The target is trehalose 6-phosphate phosphatase from Microbacterium, an enzyme that removes the phosphate from trehalose 6-phosphate. Its binding site is a broad, loop-rich surface that mixes charged side chains with exposed hydrophobic ones.

Target sequence: MGAETGGHTGRAPFPPIGDLVTRSWTPGTTDAALSAIAATPRLVVALDFDGTASPFVLDPMAARAIPEVAAQMERLSAMPDTVVAYVSGRSMHDLREITEHTDESPFALAGSHGAQYWYPGSGESDVESAAAEEDGTKEELWEAARPIIDRFDGAELEPKTFGMGVHTRAATPEVERELFAEIDALVAERFPHWRRRKGHHVLEFSSRLEGKDAAMTALRERYDATGILFAGDDVTDEDAMRVLVDGDLGVRVGEGETAAGLRVRNPQEIAQLLEALADERAARRE

Our starting binder, a 64-residue miniprotein: MSEEVDYENPSSAYATGDPEKIRKAQRFYYLKLLSEAEEELEKDPDNPFFQEKAALFEEVLAQL

Modelled complex:
């Protein structure tokens, strides 16, 4: 019995108290963390788009920020020492489309989970590639994976911007297990540095290692931010929540486990939160 | 010979004008949403919010 459980010399420190407790925000009420970040010298307000600034809609390219969110983002962008951004898994092309972004737009964009950026006054900028690109190209992986996937009923290959997804929802559990094992073996042999993610009925690989945590780092560095407010609604947004520090504020939209300090219910409440933020920030310059 | 569409971003498929590629892009979009809702249901199987989301996404996928 060689199992090692709890044999460490010391106990792991518990997380900071503020990160352990998520408060539901009620529109029209005050919140100490919201008031504190409203006063920060150099503020970045960063929102995920789908499910946060925009409700989910049937046609994904018809998604738009609700007018109330768009209005508060515009208002905040016009304030001194205040920057607004959308941070999304969508590519820069799709993100510009759904945010109705132009070269004159006052807000920044981080697309493809922080692999692509657009900054006012500077334009589009890609992050230098992650180390994984030396293994091979996504097209080489697609070519190698396709004959494997084609042997299995109900399996689908998804060509992705920086990689590949293998979908098994229409397949049996036996097909899924067998196919994922074969794809894992291929990738382990020929693309060993690519990022792997297993979800429910999906196996994904990417040559890029960036997540929305990288976007928080990029925005903080670019704007020398003293506080970042980040809002998002899903597991990829939790990557950003977990790297926020004292003076920042994470906001979770909807249900689910979260590292954020605040929770709101929907995009309308994001708009109300942003309005309160803008009101408090404007008042402090009196 | 033929170049693969980037299906992670539906506009790539939409630009082709090909109804089958457009449907495929929409299918992958909802497959991802359904996967995420079901991961939440694995943690909390009786959560009505995620039950409703999963049911909606399954219904949309049945039409694609």
């Amino acid at each position: 019995m060689g199992a090692e459980t709890g044999g460490h010399t010391g106990r792991a420190p518990f997380p900071p108290i503020g990160d352990l407790v998520t408060r539901s925000w009620t529109p029209g009420t005050t919140d100490a963390a919201l008031s504190a970040i409203a006063a920060t010298p150099r503020l970045v307000v960063a929102l995920d788009f789908d499910g946060t600034a925009s409700p989910f809609v049937l046609d994904p390219m018809a998604a738009r920020a609700i007018p109330e969110v768009a209005a508060q983002m515009e208002r905040l962008s016009a304030m001194p020492d205040t920057v607004v951004a959308y941070v999304s898994g969508r590519s820069m092309h799709d993100l510009r489309e759904i945010t109705e972004h132009t070269d004159e737009s006052p807000f920044a964009l981080a697309g493809s989970h922080g692999a692509q950026y657009w900054y006012p006054g500077s334009g589009e900028s890609d992050v230098e590639s992650a180390a994984a690109e030396e293994d091979g190209t996504k097209e080489e992986l697609w070519e190698a994976a396709r004959p494997i996937i084609d042997r299995f009923d109900g399996a689908e290959l998804e060509p992705k911007t920086f990689g590949m997804g293998v979908h098994t929802r229409a397949a049996t559990p036996e097909v899924e297990r067998e196919l994922f094992a074969e794809i894992d073996a291929l990738v382990a042999e020929r693309f060993p540095h690519w990022r792997r993610r297993k979800g429910h009925h999906v196996l994904e690989f990417s040559s890029r290692l960036e997540g929305k945590d990288a976007a928080m780092t990029a925005l903080r560095e670019r704007y020398d931010a003293t506080g970042i407010l980040f809002a998002g609604d899903d597991v990829t947004d939790e990557d950003a929540m977990r790297v926020l520090v004292d003076g920042d504020l994470g906001v979770r939209v909807g249900e689910g486990e979260t590292a954020a300090g605040l929770r709101v219910r929907n995009p309308q409440e994001i708009a109300q939160l942003l309005e309160a933020l803008a009101d408090e920030r404007a008042a402090r310059r009196e | 010979m033929s170049e693969e569409v980037d299906y992670e971003n539906p506009s790539s498929a939409y630009a082709t004008g090909d109804p089958e590629k457009i449907r495929k892009a929409q299918r992958f979009y909802y497959l991802k949403l359904l996967s995420e809702a079901e991961e939440e249901l694995e943690k909390d199987p009786d959560n009505p919010f995620f039950q409703e989301k999963a049911a909606l996404f399954e219904e949309v996928l049945a039409q694609l």

All structures here, and all verdicts on binding, come from computation rather than experiment. Each step mutates the working design, the best binder so far, and is compared with it. Mutated residues belong to the binder, and the partners they touch belong to the target.

Problem: We begin with tyrosine 29 to phenylalanine and glutamate 36 to arginine. Tyr29 rests on the target's Pro60, and Glu36 lies near the like-charged Asp234. Is this variant predicted to bind more strongly?

Solution: Yes, it appears to. Phe29 packs against Pro60 and Arg90, while Arg36 forms a salt bridge with Asp234 and touches Val235, though it sits near the positive Arg197. Packing, charge pairing or both may contribute. We carry both mutations forward.

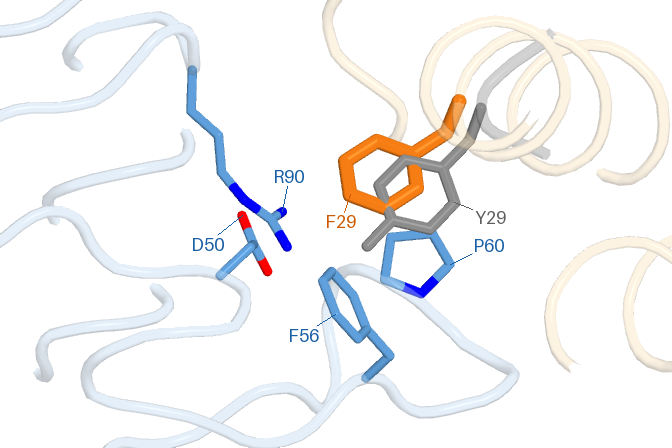
Tyrosine 29 to phenylalanine near the target's Pro60 and Arg90, with the old side chain gray, the new one orange and target residues blue. The close-ups each come from a single predicted structure, whose polar contacts are dashed; the description keeps to bonds found in a majority of the models.

Problem: Take glutamate 4 to phenylalanine. Glu4, in the binder's opening loop, lies against Trp142 and Pro159. Which is expected to bind more tightly, variant or working design?

Solution: Neither; they look equivalent. Phe4 meets the same partners, and small contacts come and go elsewhere. We keep Glu4.

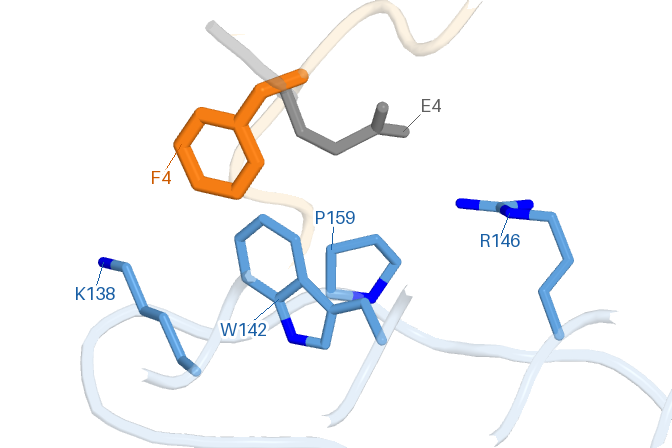
Glutamate 4 to phenylalanine beside the target's Trp142, Arg146 and Pro159.

Problem: Phe29 packs against Pro60 and Arg90, while Gln63 grazes Leu58. After phenylalanine 29 to isoleucine and glutamine 63 to isoleucine, is modelled binding more or less avid?

Solution: Far less avid, it seems, and no reliable bound arrangement emerges. Branched isoleucine may be a poor substitute for a flat ring, but either mutation could be responsible. We discard both.

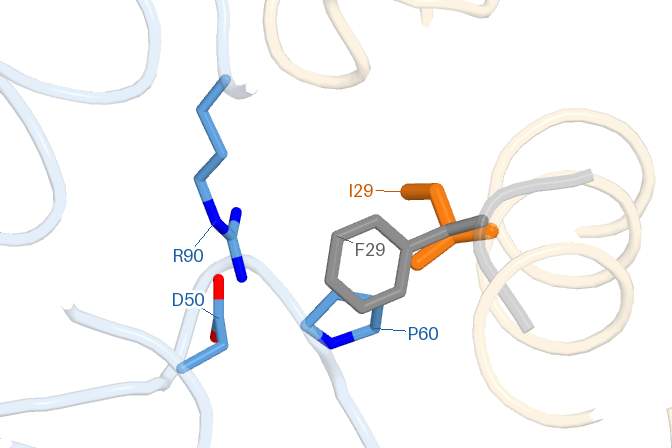
Phenylalanine 29 to isoleucine near the target's Asp50, Pro60 and Arg90.

Problem: Glu8 makes a salt bridge with Lys160 and hydrogen bonds with Thr161; Glu40 only skims Val235, Arg252 and Gly256. Would glutamate 8 to lysine with glutamate 40 to glutamine disrupt predicted binding?

Solution: Yes, severely; the binder cannot be placed with confidence. A lysine facing Lys160 plausibly turns attraction into repulsion, although this step does not separate the mutations. Neither stays.

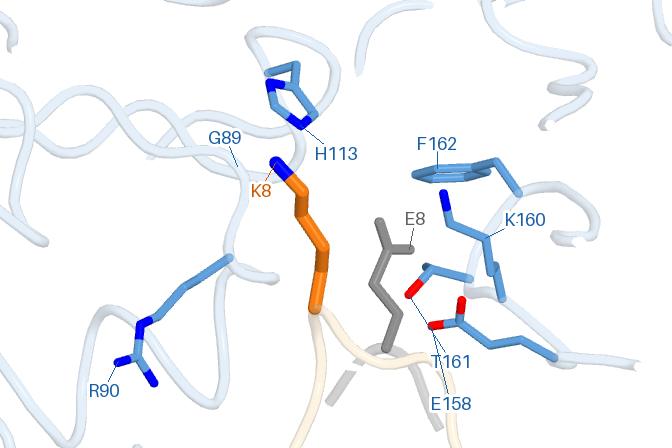
Glutamate 8 to lysine near the target's Lys160 and Thr161, with the variant laid onto the earlier design's pose.

Problem: Now consider glutamate 40 to arginine, at that same light contact with Val235, Arg252 and Gly256. Is the modelled binder likely to be stickier?

Solution: No, likely far less sticky, with no dependable docking position. A long, positive side chain may crowd this edge or repel Arg252. Glu40 remains.

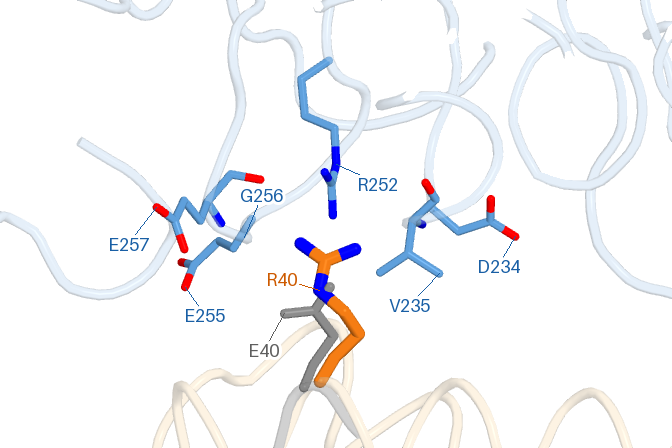
Glutamate 40 to arginine near the target's Val235, Arg252 and Gly256, with the variant laid onto the earlier design's pose.

Problem: Pro10 sits against Pro60 and Met61; Lys53 lies on Phe56 and pairs with Asp233. Would proline 10 to leucine with lysine 53 to glutamine help or hurt the predicted interaction?

Solution: Hurt, and the binder settles differently. Leu10 hardly reaches Pro60. Gln53 keeps touching Phe56 and hydrogen-bonds to its backbone, but the salt bridge is gone. Either loss could matter, and we drop both mutations.

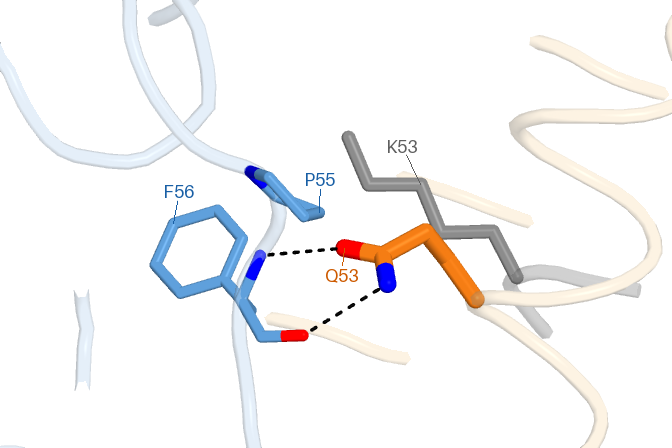
Lysine 53 to glutamine beside the target's Pro55 and Phe56, with the old binder laid onto the new pose.

Problem: Asp6 hydrogen-bonds to the side chain and backbone of Thr161, and Arg36 pairs with Asp234. With aspartate 6 to tyrosine and arginine 36 to glutamate, is binding predicted to be stronger?

Solution: No, it appears much weaker. Tyr6 finds no lasting partner, and Glu36 faces the negative Asp234. Losing the loop's grip on Thr161 is one plausible cause, though two things change at once. We keep neither.

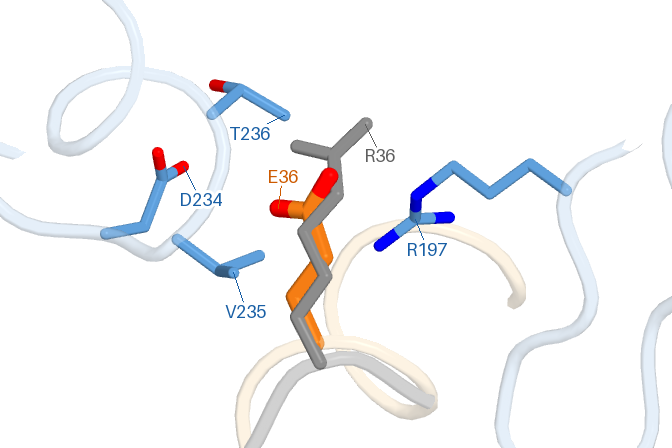
Arginine 36 to glutamate among the target's Arg197, Asp234, Val235 and Thr236.

Problem: Val60, in the binder's third helix, touches Leu58. Compare valine 60 to phenylalanine with the working design: which is expected to bind more tightly?

Solution: The variant. Phe60 spans the target's Phe56, Val57 and Leu58, so the larger ring probably buries more of this hydrophobic strip. It joins the working design.

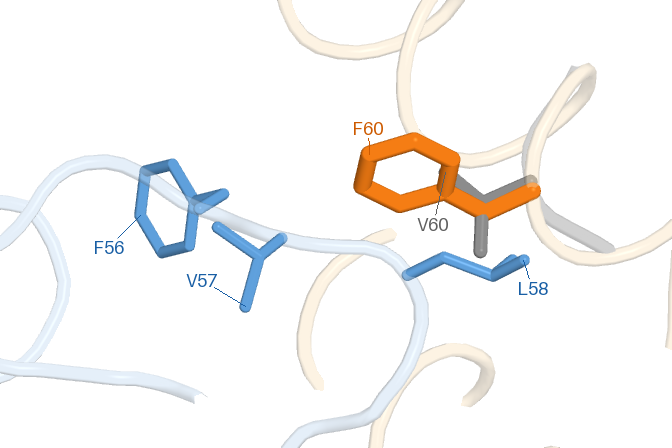
Valine 60 to phenylalanine against the target's Phe56, Val57 and Leu58.

Problem: Glu4 now touches Trp142 and Pro159 and pairs with Arg146, while Pro10 touches Met61. After glutamate 4 to phenylalanine and proline 10 to methionine, is modelled binding more or less avid?

Solution: More avid, it seems. Phe4 gives up the salt bridge but adds packing on Glu143, Arg146 and Leu157. Met10 covers Pro60 and Met61, and its backbone hydrogen-bonds to Asp94, perhaps because it has the amide hydrogen that proline lacks. Phe4 alone made no difference on an earlier design, which hints at Met10 or the combination. Both go forward.

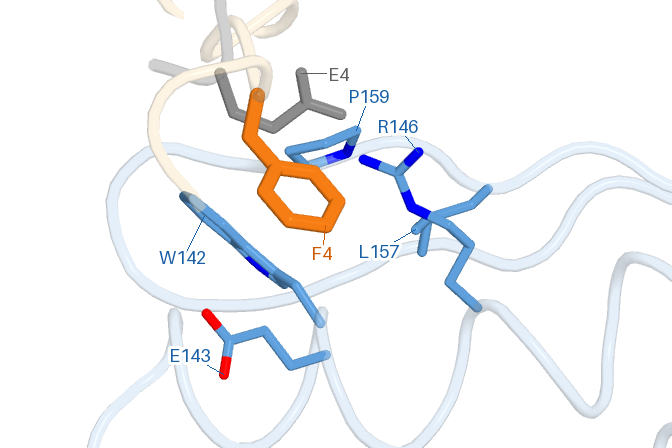
Glutamate 4 to phenylalanine among the target's Trp142, Glu143, Arg146, Leu157 and Pro159.

Problem: Glu38 forms a salt bridge with Arg169 and a hydrogen bond with His200. Would glutamate 38 to serine disrupt predicted binding?

Solution: No, binding looks undisturbed. Ser38 merely touches His200, so those polar bonds may be worth little more than contact with water. With no gain, Glu38 stays.

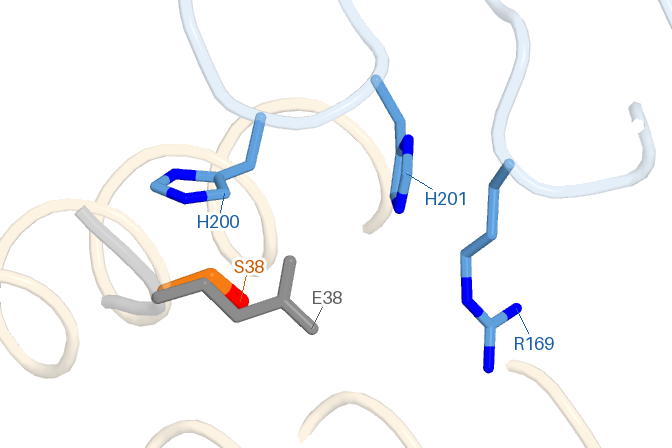
Glutamate 38 to serine near the target's Arg169 and His200.

Problem: Leu34 leans on Arg169. Is leucine 34 to isoleucine likely to make the modelled binder stickier?

Solution: No, likely unchanged. Ile34 makes the same contact, presumably because the two are alike in size and greasiness. We retain Leu34.

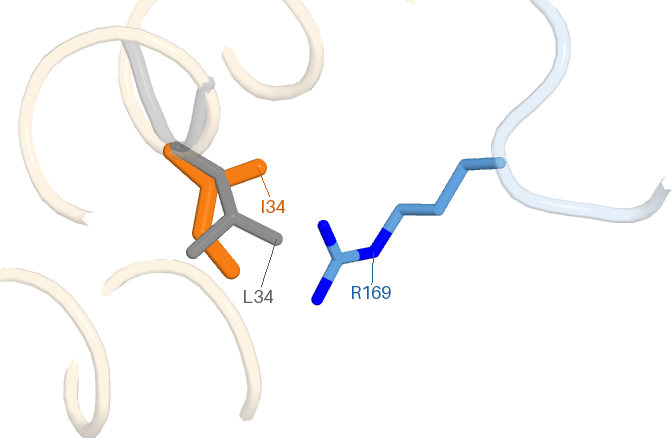
Leucine 34 to isoleucine beside the target's Arg169.

Problem: Asn47 touches Glu255, and Phe50 brushes Asp233, Arg252 and Glu255. Would asparagine 47 to leucine with phenylalanine 50 to tyrosine help or hurt the predicted interaction?

Solution: Neither, really. Leu47 still meets Glu255, and Tyr50 gains a hydrogen bond to Arg252, which may be too exposed to count. The working design stands.

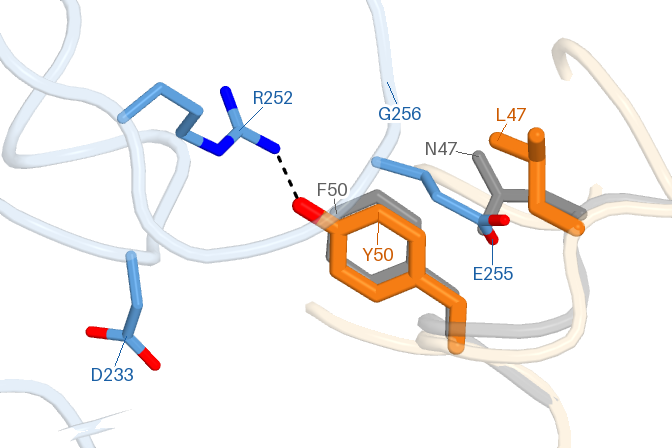
Phenylalanine 50 to tyrosine and asparagine 47 to leucine near the target's Asp233, Arg252 and Glu255.

Problem: Asp6 lies against Lys160 and hydrogen-bonds to Thr161; Glu40 just reaches Val235. Are aspartate 6 to glutamate and glutamate 40 to glutamine predicted to strengthen binding?

Solution: No, it appears comparable. Glu6 keeps a hydrogen bond to Thr161, loses the one to its backbone and adds a salt bridge with Lys138, perhaps an even trade. Gln40 packs on Val235. Its tolerance here points to Lys8 as the likelier cause of the earlier collapse. We adopt neither mutation.

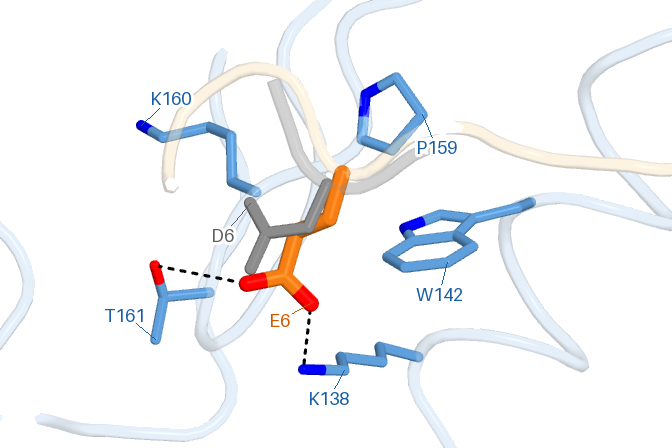
Aspartate 6 to glutamate near the target's Lys138, Trp142, Lys160 and Thr161.

Problem: Glu42 makes only a glancing contact with His200. Which is expected to bind more tightly, glutamate 42 to tyrosine or the working design?

Solution: They look equivalent. Tyr42 makes no consistent contact, suggesting that this position lies at the fringe of the interface. Glu42 stays.

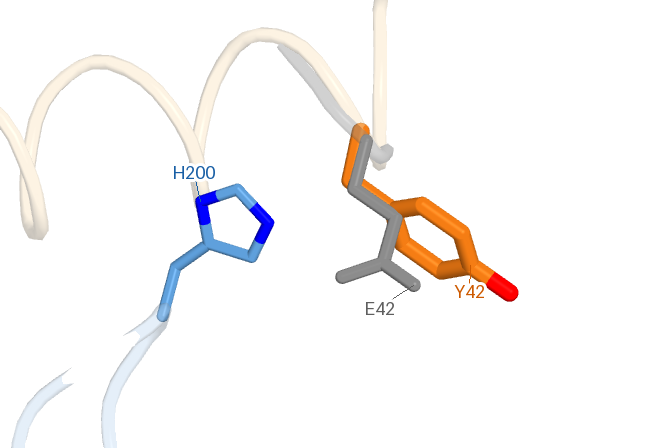
Glutamate 42 to tyrosine near the target's His200.

Problem: Arg36 pairs with Asp234, packs against Val235 and Thr236, and lies near Arg197. After arginine 36 to glutamate alone, is modelled binding more or less avid?

Solution: Apparently neither. Glu36 loses the salt bridge and sits by Asp234, but escapes the repulsion from Arg197, and the binder's Lys32 switches partners from Glu158 to Glu204. These effects may cancel. Although the surrounding design has changed, this suggests that Tyr6 drove the earlier large drop and that Phe29 mattered more in the first step. We keep Arg36.

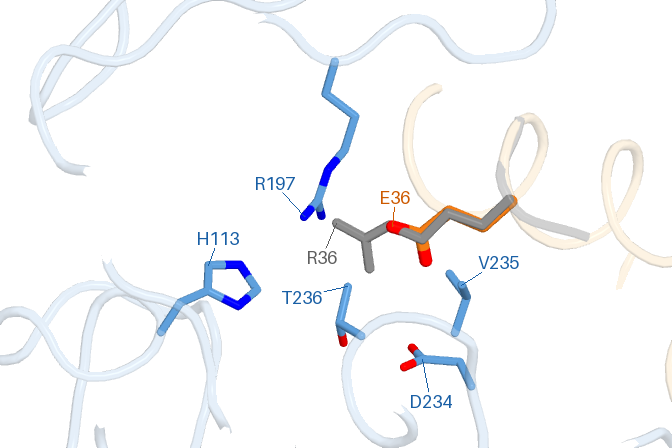
Arginine 36 to glutamate near the target's His113, Arg197, Asp234 and Val235.

Problem: Phe60 covers Phe56, Val57 and Leu58. Would phenylalanine 60 to tyrosine disrupt predicted binding?

Solution: No, it looks undisturbed. Tyr60 preserves the packing and adds a hydrogen bond to the backbone of Phe56, with no evident benefit. The ring is probably what counts, and Phe60 stays.

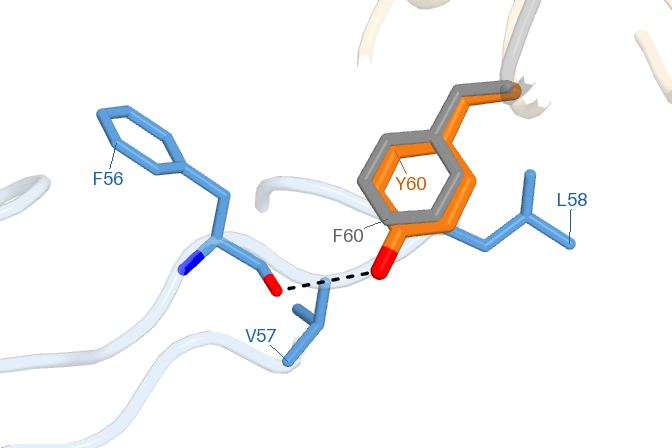
Phenylalanine 60 to tyrosine against the target's Phe56, Val57 and Leu58.

The best design overall carries Phe4, Met10, Phe29, Arg36 and Phe60. It is predicted to bind far better than the starting binder, with a confidently modelled interface.

Its sequence: MSEFVDYENMSSAYATGDPEKIRKAQRFFYLKLLSRAEEELEKDPDNPFFQEKAALFEEFLAQL

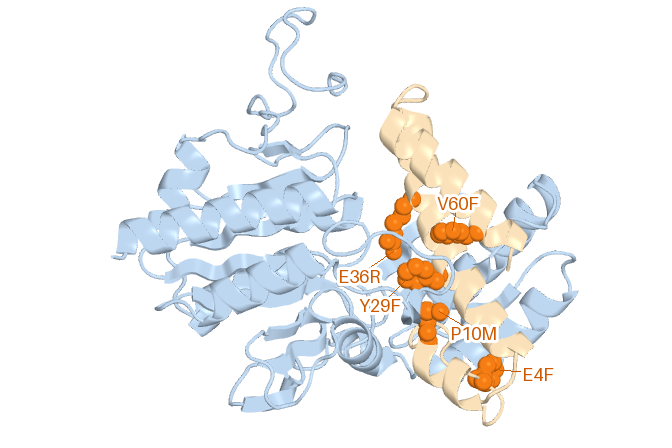
The whole final complex, with the target pale blue, the binder pale orange and side chains that differ from the start as orange spheres.

What, then, does this target want? The predictions favor hydrophobic cover for its loop from Phe56 to Met61. The clearest case is an aromatic ring at binder position 60, with Phe29 and Met10 supported as parts of paired mutations. Phe4, on the target's Trp142 and Pro159, helps only in company, if at all. The predictions also favor acidic side chains at binder positions 6 and 8, holding the target's Lys160 and Thr161.

Binder positions 34, 36, 38, 42, 47 and 50 tolerate the substitutions tried, and an extra polar bond is no guarantee of a predicted gain. The predictions argue against arginine at binder position 40 and, less certainly because they come in pairs, against tyrosine at 6, lysine at 8, isoleucine at 29 or 63, and leucine at 10 combined with glutamine at 53.